# Side-chain edits in a nanobody against a FlgD/Vpr Ig-like domain

The surface covered by the binder consists mostly of β-strands, with hydrophobic and charged side chains lying close together. It belongs to a FlgD/Vpr Ig-like domain-containing protein from a candidate division KSB1 bacterium, and the binder is a 126-residue nanobody. All structures and binding effects here are computed estimates, and none has been measured.

Target sequence, possibly one domain of the protein: MRYQISEQGIVSLKIYNLLGQEVKLLLEKKQAPGVYSLKWNGMNNLGLSVPSGVYFLSIEVKNDKGVVFSQIKKMTLLR

Starting nanobody: QVQLQESGGGLVMTGGSLRLSCAVSGRISNADIMAWFRQAPGKEREFVSGMILIINKPYSADSVKDRFTISRDKTKNTVYLQMNSLKPEDTAVYYCAAGRLRSSASIKKPSSYDYWGQGTQVTVSS

The predicted pose of the binder on its target:
Amino acid sequence: MRYQISEQGIVSLKIYNLLGQEVKLLLEKKQAPGVYSLKWNGMNNLGLSVPSGVYFLSIEVKNDKGVVFSQIKKMTLLR
Amino acid sequence: QVQLQESGGGLVMTGGSLRLSCAVSGRISNADIMAWFRQAPGKEREFVSGMILIINKPYSADSVKDRFTISRDKTKNTVYLQMNSLKPEDTAVYYCAAGRLRSSASIKKPSSYDYWGQGTQVTVSS
């Protein structure tokens, strides 16, 4: 998964399922502006595999002024 | 097609509160994202608050953080905007917007939303 940060801030990348439940926290840390790549291996926060299907990537960037960027992406996991 | 119905606008004094409602009806019974935008005379339409309905995640513009709260009725495709501590600068026409998620969406951008309501006037007096 490729994502771009245009402003420095705390970046949160989370995976959600079709029921709106958080499956995985992929990243939550401060990042400078740039283009980044991250892969999800299809495992939840407990390290257990999840079923094939539709998932959602939430991308959020926070700085001192609050959430300055938010995006949601739809994705399919094939196993 | 999809129809959006705003309600709850009106005249209120500085420091007062209003609650806006937006209901989605028509063929699309489940919007994926919904938001409130506002437009004051002579200004561009700006994002106020939105929600990613699929994951129940709210967002608000910095200018209304801590004063406005978006919420939803999960049994309906309805979102609410609770507006507290209103200021004259909040005076605007408030529009409800709804969209379907095809691949990705930027929540604060008007182009992410396919359907728009007629708007409801909010006027905050001194």

Numbering is sequential along each chain and follows no antibody scheme. In the starting model, the nanobody's CDR3 runs alongside a target strand, making backbone hydrogen bonds to its Ser70, Ile72 and Lys74. CDR2 covers the target's Tyr16, Gly20, Phe56 and Glu60. Each variant is made from, and compared with, the best design so far, called the incumbent. Edited residues are always the binder's.

## 1. Ser104→Val

Ser104, in CDR3, rests against the target's Lys73. The edit is predicted to render the binder much less potent. The variant has no reliable docked position, so its contacts are unknown. This site may need a small polar residue, since valine adds branched bulk and cannot hydrogen-bond through its side chain.

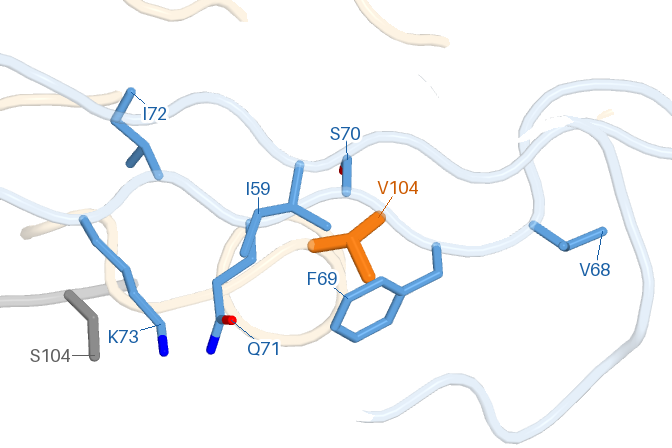
Ser104→Val laid onto the incumbent's pose near target Gln71, Ile72 and Lys73, with the old side chain gray, the new one orange and target residues blue. Each close-up shows one of several predicted models, with close polar atoms joined by dashes; the text follows the consensus of the predictions, so the two can differ.

## 2. Tyr59→Trp

Tyr59, in CDR2, lies against the target's Glu60 and Ser70. Modelling the edit suggests poorer binding, and the arrangement of the complex becomes uncertain. The larger indole ring plausibly fits badly in the space that tyrosine occupies.

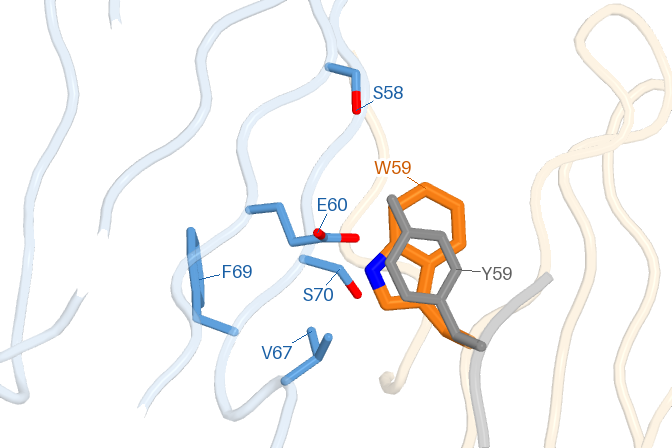
Tyr59→Trp with target Glu60, Val67 and Ser70.

## 3. Lys57→Asn

Lys57, in CDR2, forms a salt bridge with the target's Glu60. For this variant, predicted binding deteriorates, and no dependable pose emerges. Asparagine is shorter and neutral, so loss of the charge pair is the likely cause.

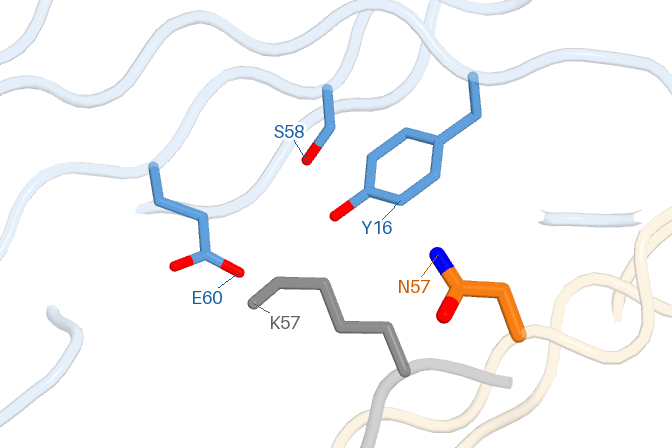
Lys57→Asn with target Tyr16, Ser58 and Glu60.

## 4. Ala105→Tyr

Ala105, in CDR3, pairs through its backbone with the target's Ile72. Our model estimates that the edit diminishes binding, and it cannot place the variant with confidence. A large ring here may interfere with the close approach that the two backbones require.

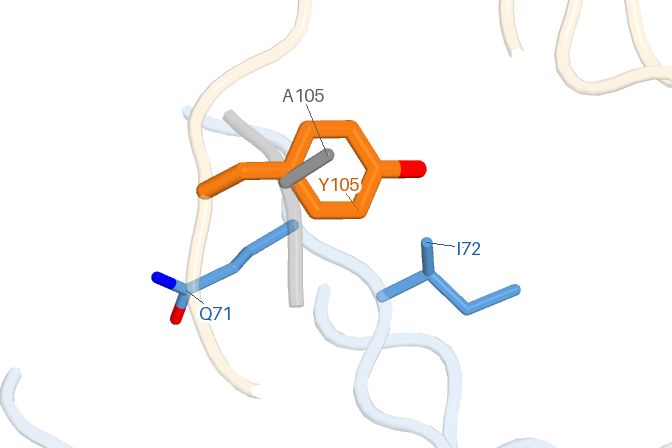
Ala105→Tyr with target Gln71 and Ile72.

## 5. Ser103→Asp

Ser103, in CDR3, makes a backbone hydrogen bond with the backbone of the target's Lys74. The edit is expected to render the binder far less potent, and its position on the target is unresolved. Aspartate can make the same backbone bond, so the known contacts do not explain the loss.

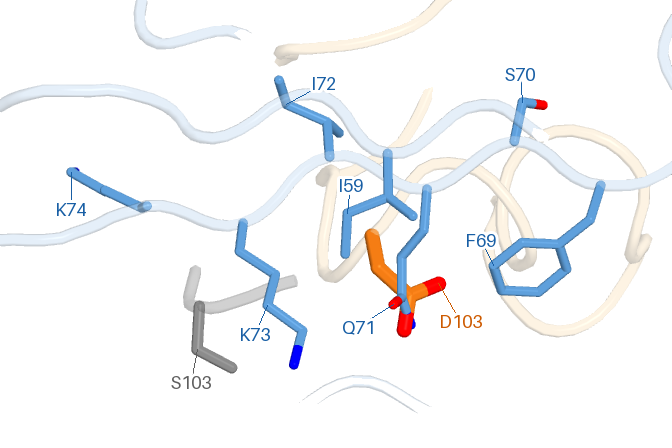
Ser103→Asp laid onto the incumbent's pose near target Ile72, Lys73 and Lys74.

## 6. Leu101→Ile

Leu101, in CDR3, touches the target's Phe56, Ile72 and Lys74. The calculation suggests better binding, and this variant becomes the incumbent.

Ile101 stays against Phe56 and Ile72 but no longer packs against Lys74. Elsewhere, binder Lys57 settles against target Glu60, and binder Tyr59 gains a hydrogen bond to it. The nanobody's framework Lys65 also bonds to the backbone of the target's own Lys65. Isoleucine keeps the hydrophobic character while moving the branch closer to the backbone, which may let the whole interface seat more closely.

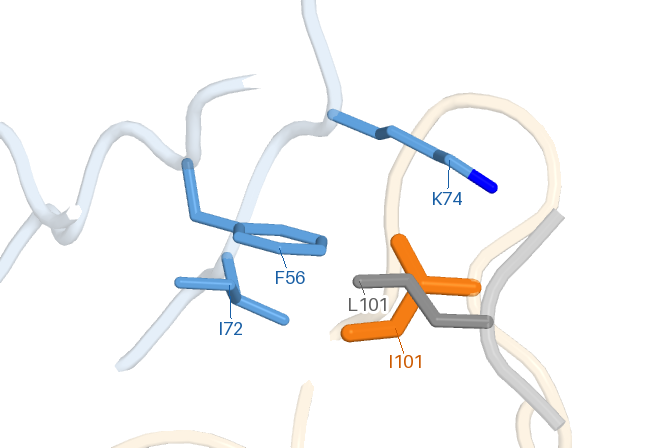
Leu101→Ile with target Phe56, Ile72 and Lys74.

## 7. Ile54→Tyr + Tyr59→Trp + Lys108→Ile

In CDR2, Ile54 contacts target Phe56, while Tyr59 hydrogen-bonds to target Glu60 and lies against Glu60, Val67 and Ser70. Lys108, in CDR3, bonds to the backbone of target Val67. For this variant, predicted binding deteriorates sharply, with no trustworthy docking. Trp59 was already unfavorable alone and probably contributes, but the three effects cannot be separated.

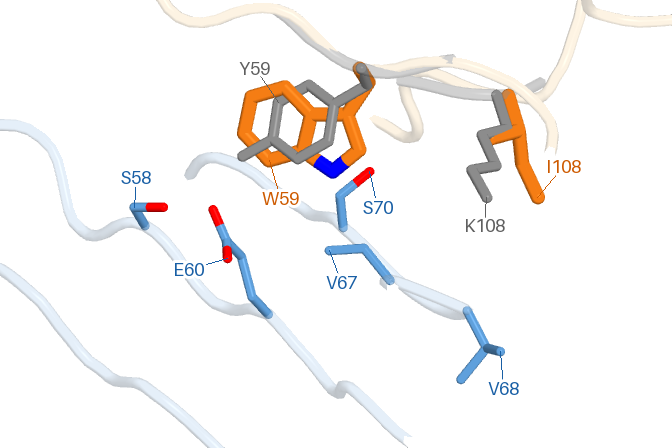
Tyr59→Trp and Lys108→Ile laid onto the incumbent's pose near target Glu60, Val67, Val68 and Ser70.

## 8. Ser103→Tyr

Ser103 again starts from its backbone pairing with target Lys74. Our model estimates that the edit leaves binding about the same, so the incumbent stays. Tyr103 keeps the backbone bond and adds no contact. Its ring probably points away from the target, which makes crowding an unlikely explanation for the aspartate result in variant 5.

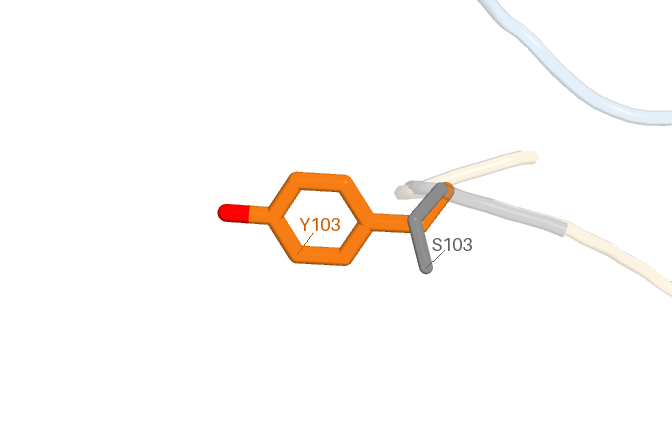
Ser103→Tyr, with no target residue close enough to be drawn.

## 9. Ile55→Leu

Ile55, in CDR2, covers the target's Tyr16 and Gly20. The edit is predicted to render the binder neither more nor less potent, and it is not retained. Leu55 covers the same residues, although binder Lys57 loses its close packing against target Glu60. This patch appears to accept either shape of aliphatic side chain.

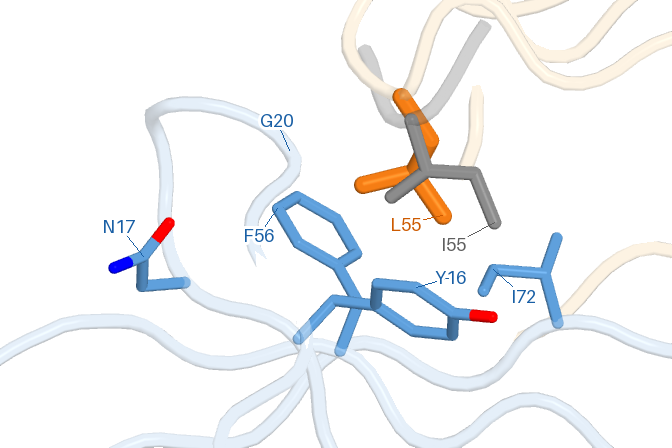
Ile55→Leu with target Tyr16, Gly20 and Phe56.

## 10. Tyr59→Trp + Ile101→Asn + Ser103→Thr

Tyr59 bonds to target Glu60 and also touches Val67 and Ser70. Ile101 sits on target Phe56 and Ile72, and Ser103 pairs with the backbone of target Lys74. Modelling suggests much poorer binding, and the complex is poorly defined. Besides repeating the tryptophan, this variant puts a polar amide on a hydrophobic patch. Both are plausible liabilities, though no edit can be singled out.

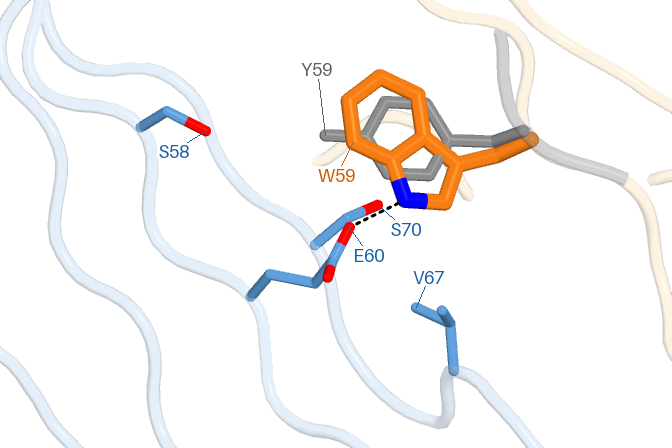
Tyr59→Trp in the triple variant, with target Glu60, Val67 and Ser70.

## 11. Lys57→Leu

Lys57 both lies against target Glu60 and forms a salt bridge with it. For the leucine variant, computed binding deteriorates, and the pose is again in doubt. A polar and a hydrophobic neutral replacement have now each fared worse, which points to the positive charge as the useful feature.

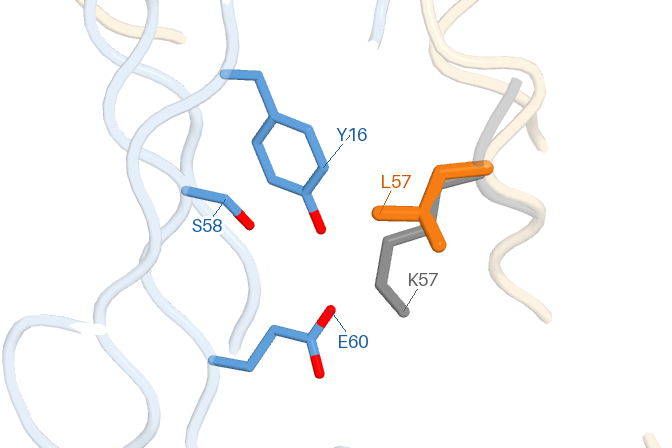
Lys57→Leu laid onto the incumbent's pose near target Tyr16, Ser58 and Glu60.

## 12. Ser106→Ile

Ser106, in CDR3, hydrogen-bonds to the target's Gln71. Our model estimates that the edit boosts binding greatly, and the variant takes over as incumbent.

Ile106 packs against target Phe69 and Gln71, and binder Ser104 now supplies a hydrogen bond to Gln71. Binder Lys57 loses its packing against target Glu60. The gain probably comes from covering an aromatic side chain while Gln71 keeps a polar partner. Isoleucine also favors an extended backbone, which suits a segment paired with a strand.

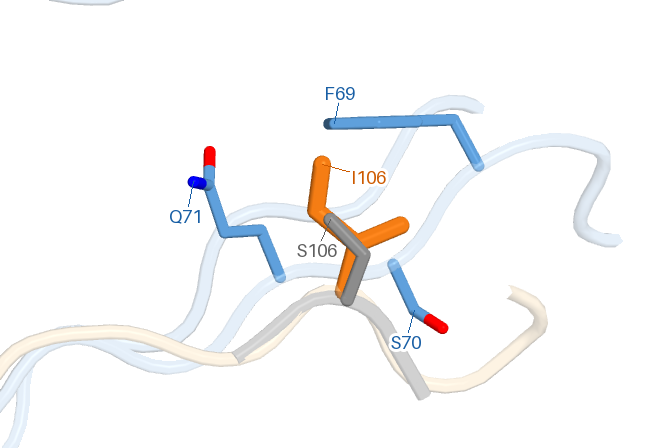
Ser106→Ile with target Phe69, Ser70 and Gln71.

## 13. Ile54→Pro + Tyr59→Asn + Ile106→Leu

Ile54 touches target Phe56, Tyr59 spans target Glu60, Val67 and Ser70, and Ile106 covers target Phe69 and Gln71. Together, the edits are predicted to render the binder less potent.

Pro54 and Leu106 keep their predecessors' partners. Asn59 hydrogen-bonds to Glu60 and Ser70 but lacks the ring's packing. New contacts form from binder Ile55, Asp62 and Ile107 to target Phe56, Gly66 and Ile72, respectively, without rescuing the result. Lost packing at 59, a proline-constrained loop or weaker strand preference at 106 could each contribute.

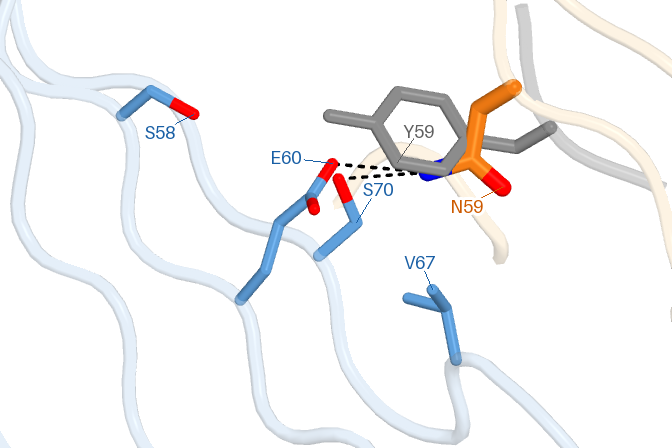
Tyr59→Asn with target Glu60, Val67 and Ser70.

## 14. Ile54→Asp + Ile101→Val + Ser104→Phe

Ile54 and Ile101 both contact target Phe56, and Ile101 also reaches Ile72. Ser104 hydrogen-bonds to target Gln71. The calculation suggests far poorer binding and yields no credible arrangement. The variant puts a charge beside an aromatic ring, shortens a packing residue and removes a hydroxyl. The outcome is consistent with the earlier sensitivity of position 104, but does not isolate it.

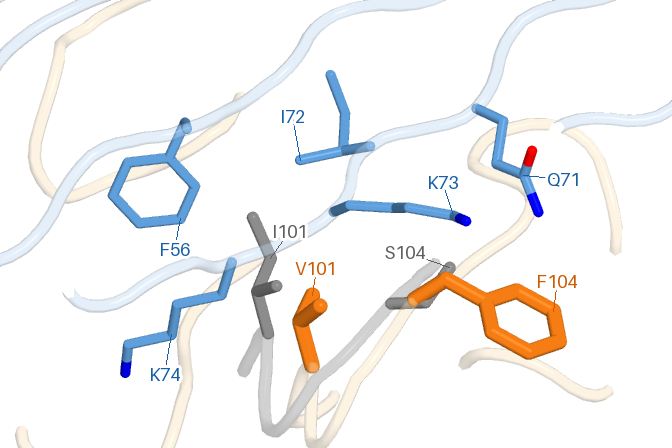
Ser104→Phe and Ile101→Val with target Phe56, Gln71, Ile72 and Lys73.

## 15. Ile52→Leu

Ile52, in CDR2, rests on the target's Ile72. For this variant, predicted binding deteriorates severely.

Leu52 still touches Ile72, while binder Ile54 gains contact with target Leu18 and binder Ile107 with target Ile72. However, binder Tyr59 loses its hydrogen bond to target Glu60 and its packing against Glu60 and Val67. The changed branching seems to shift CDR2, so a chemically conservative edit disturbs contacts some distance away.

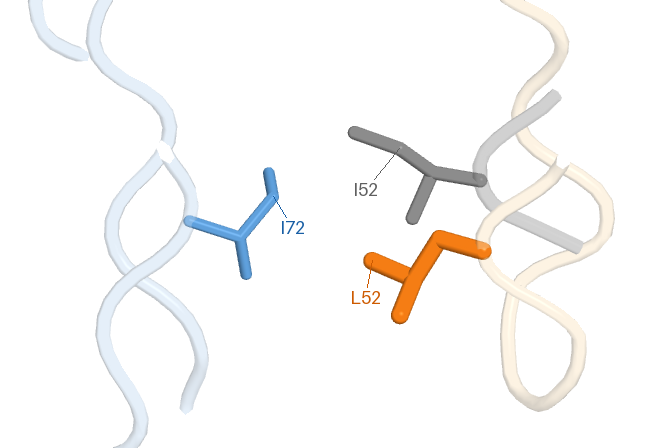
Ile52→Leu with target Ile72.

## 16. Ile54→Val + Ser103→Asp + Lys108→Phe

Ile54 contacts target Phe56, Ser103 pairs with the backbone of target Lys74, and Lys108 bonds to the backbone of target Val67. Our model estimates that the combination boosts binding, and all three edits enter the incumbent.

Val54 and Asp103 preserve the earlier contacts. Phe108 trades the hydrogen bond for packing against target Val67, Val68 and Phe69, and binder Tyr59 gains a hydrogen bond to target Ser70. The new hydrophobic contact is an attractive explanation, but no variant tests it alone. Asp103 was strongly unfavorable in the starting design, so its effect either depends on the surrounding sequence or is outweighed here.

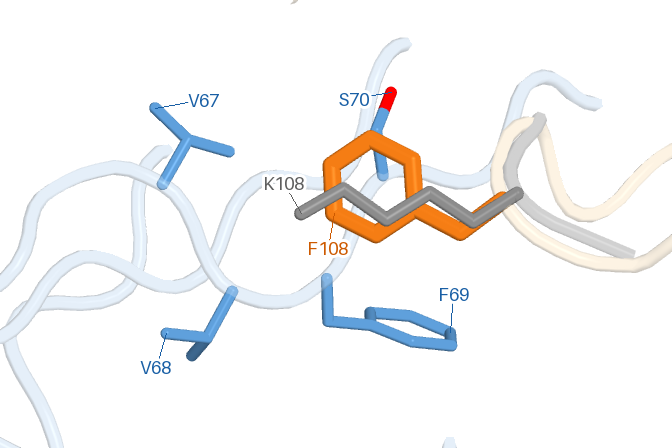
Lys108→Phe with target Val67, Val68 and Phe69.

## 17. Ile28→Thr

Ile28, in CDR1, has no persistent contact with the target. The edit is expected to leave potency essentially where it was, and the incumbent stands. Thr28 likewise makes no lasting contact, which probably explains the indifference.

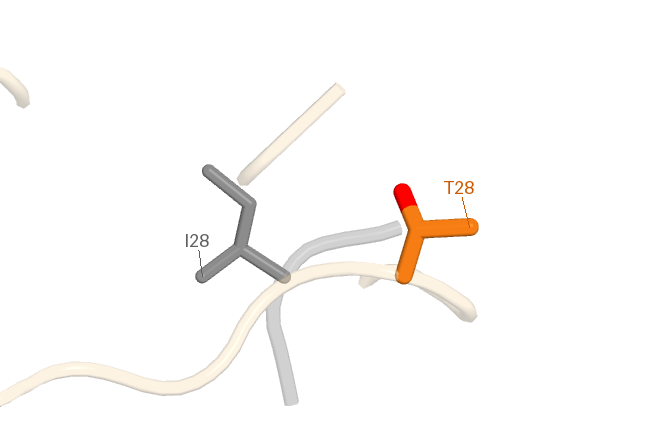
Ile28→Thr, with no target residue near enough to be shown.

## 18. Tyr59→Leu

Tyr59 now hydrogen-bonds to target Glu60 and Ser70 and packs against both, as well as Val67. Modelling suggests roughly unchanged binding, and the edit is not adopted.

Leu59 only grazes Val67 and Ser70. Binder Ile101 loses contact with target Phe56, while binder Lys57 is no longer close to the like charge of target Lys14. Relief of that repulsion may offset the losses, or the strengthened interface may depend little on this position. Either way, tyrosine's hydrogen bonds appear dispensable here.

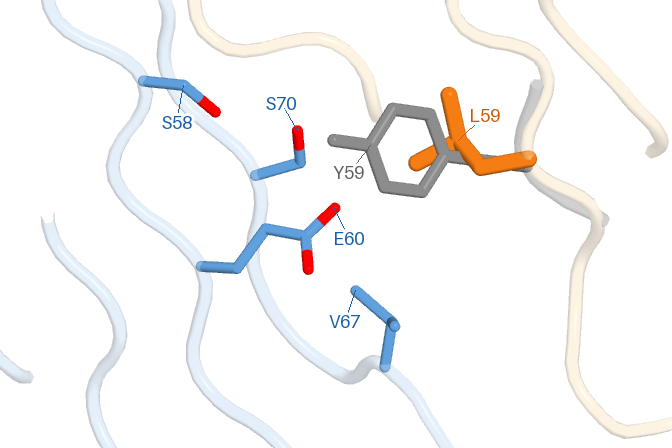
Tyr59→Leu with target Glu60, Val67 and Ser70.

## The resulting design

The best design is variant 16, which carries Ile54→Val + Leu101→Ile + Ser103→Asp + Ser106→Ile + Lys108→Phe. It is predicted to bind far better than the starting nanobody, and its interface is modelled with confidence.

Final sequence: QVQLQESGGGLVMTGGSLRLSCAVSGRISNADIMAWFRQAPGKEREFVSGMILVINKPYSADSVKDRFTISRDKTKNTVYLQMNSLKPEDTAVYYCAAGRIRDSAIIFKPSSYDYWGQGTQVTVSS

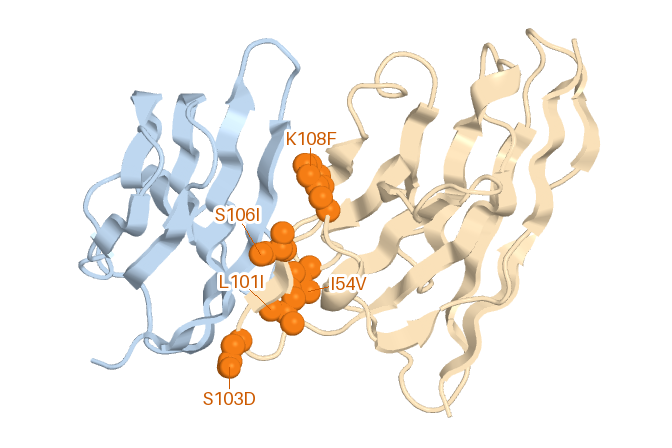
The whole final complex, with the target pale blue, the binder pale orange and the side chains that differ from the start as orange spheres.

## What the target wants from a binder

The predictions favor an extended CDR3 whose residues 103, 105 and 107 pair with the backbone of target Lys74, Ile72 and Ser70. Along this segment, they favor small residues at 104 and 105, ideally with serine at 104 to bond to target Gln71. The side chain at 103 is less settled, with tyrosine tolerated and aspartate's outcome varying by context.

Hydrophobic side chains carry much of the remaining interface. Isoleucine is favored at 106, against target Phe69 and Gln71, and at 101, against target Phe56 and Ile72. Phenylalanine at 108, over target Val67 to Phe69, and valine at 54, on target Phe56, have support only as part of a combination.

In CDR2, the predictions favor isoleucine at 52, isoleucine or leucine at 55, a lysine at 57 to pair with target Glu60, and tyrosine or leucine at 59. They argue against neutralizing 57, placing tryptophan at 59, putting larger residues at 104 or 105, and exchanging isoleucine for leucine at 52.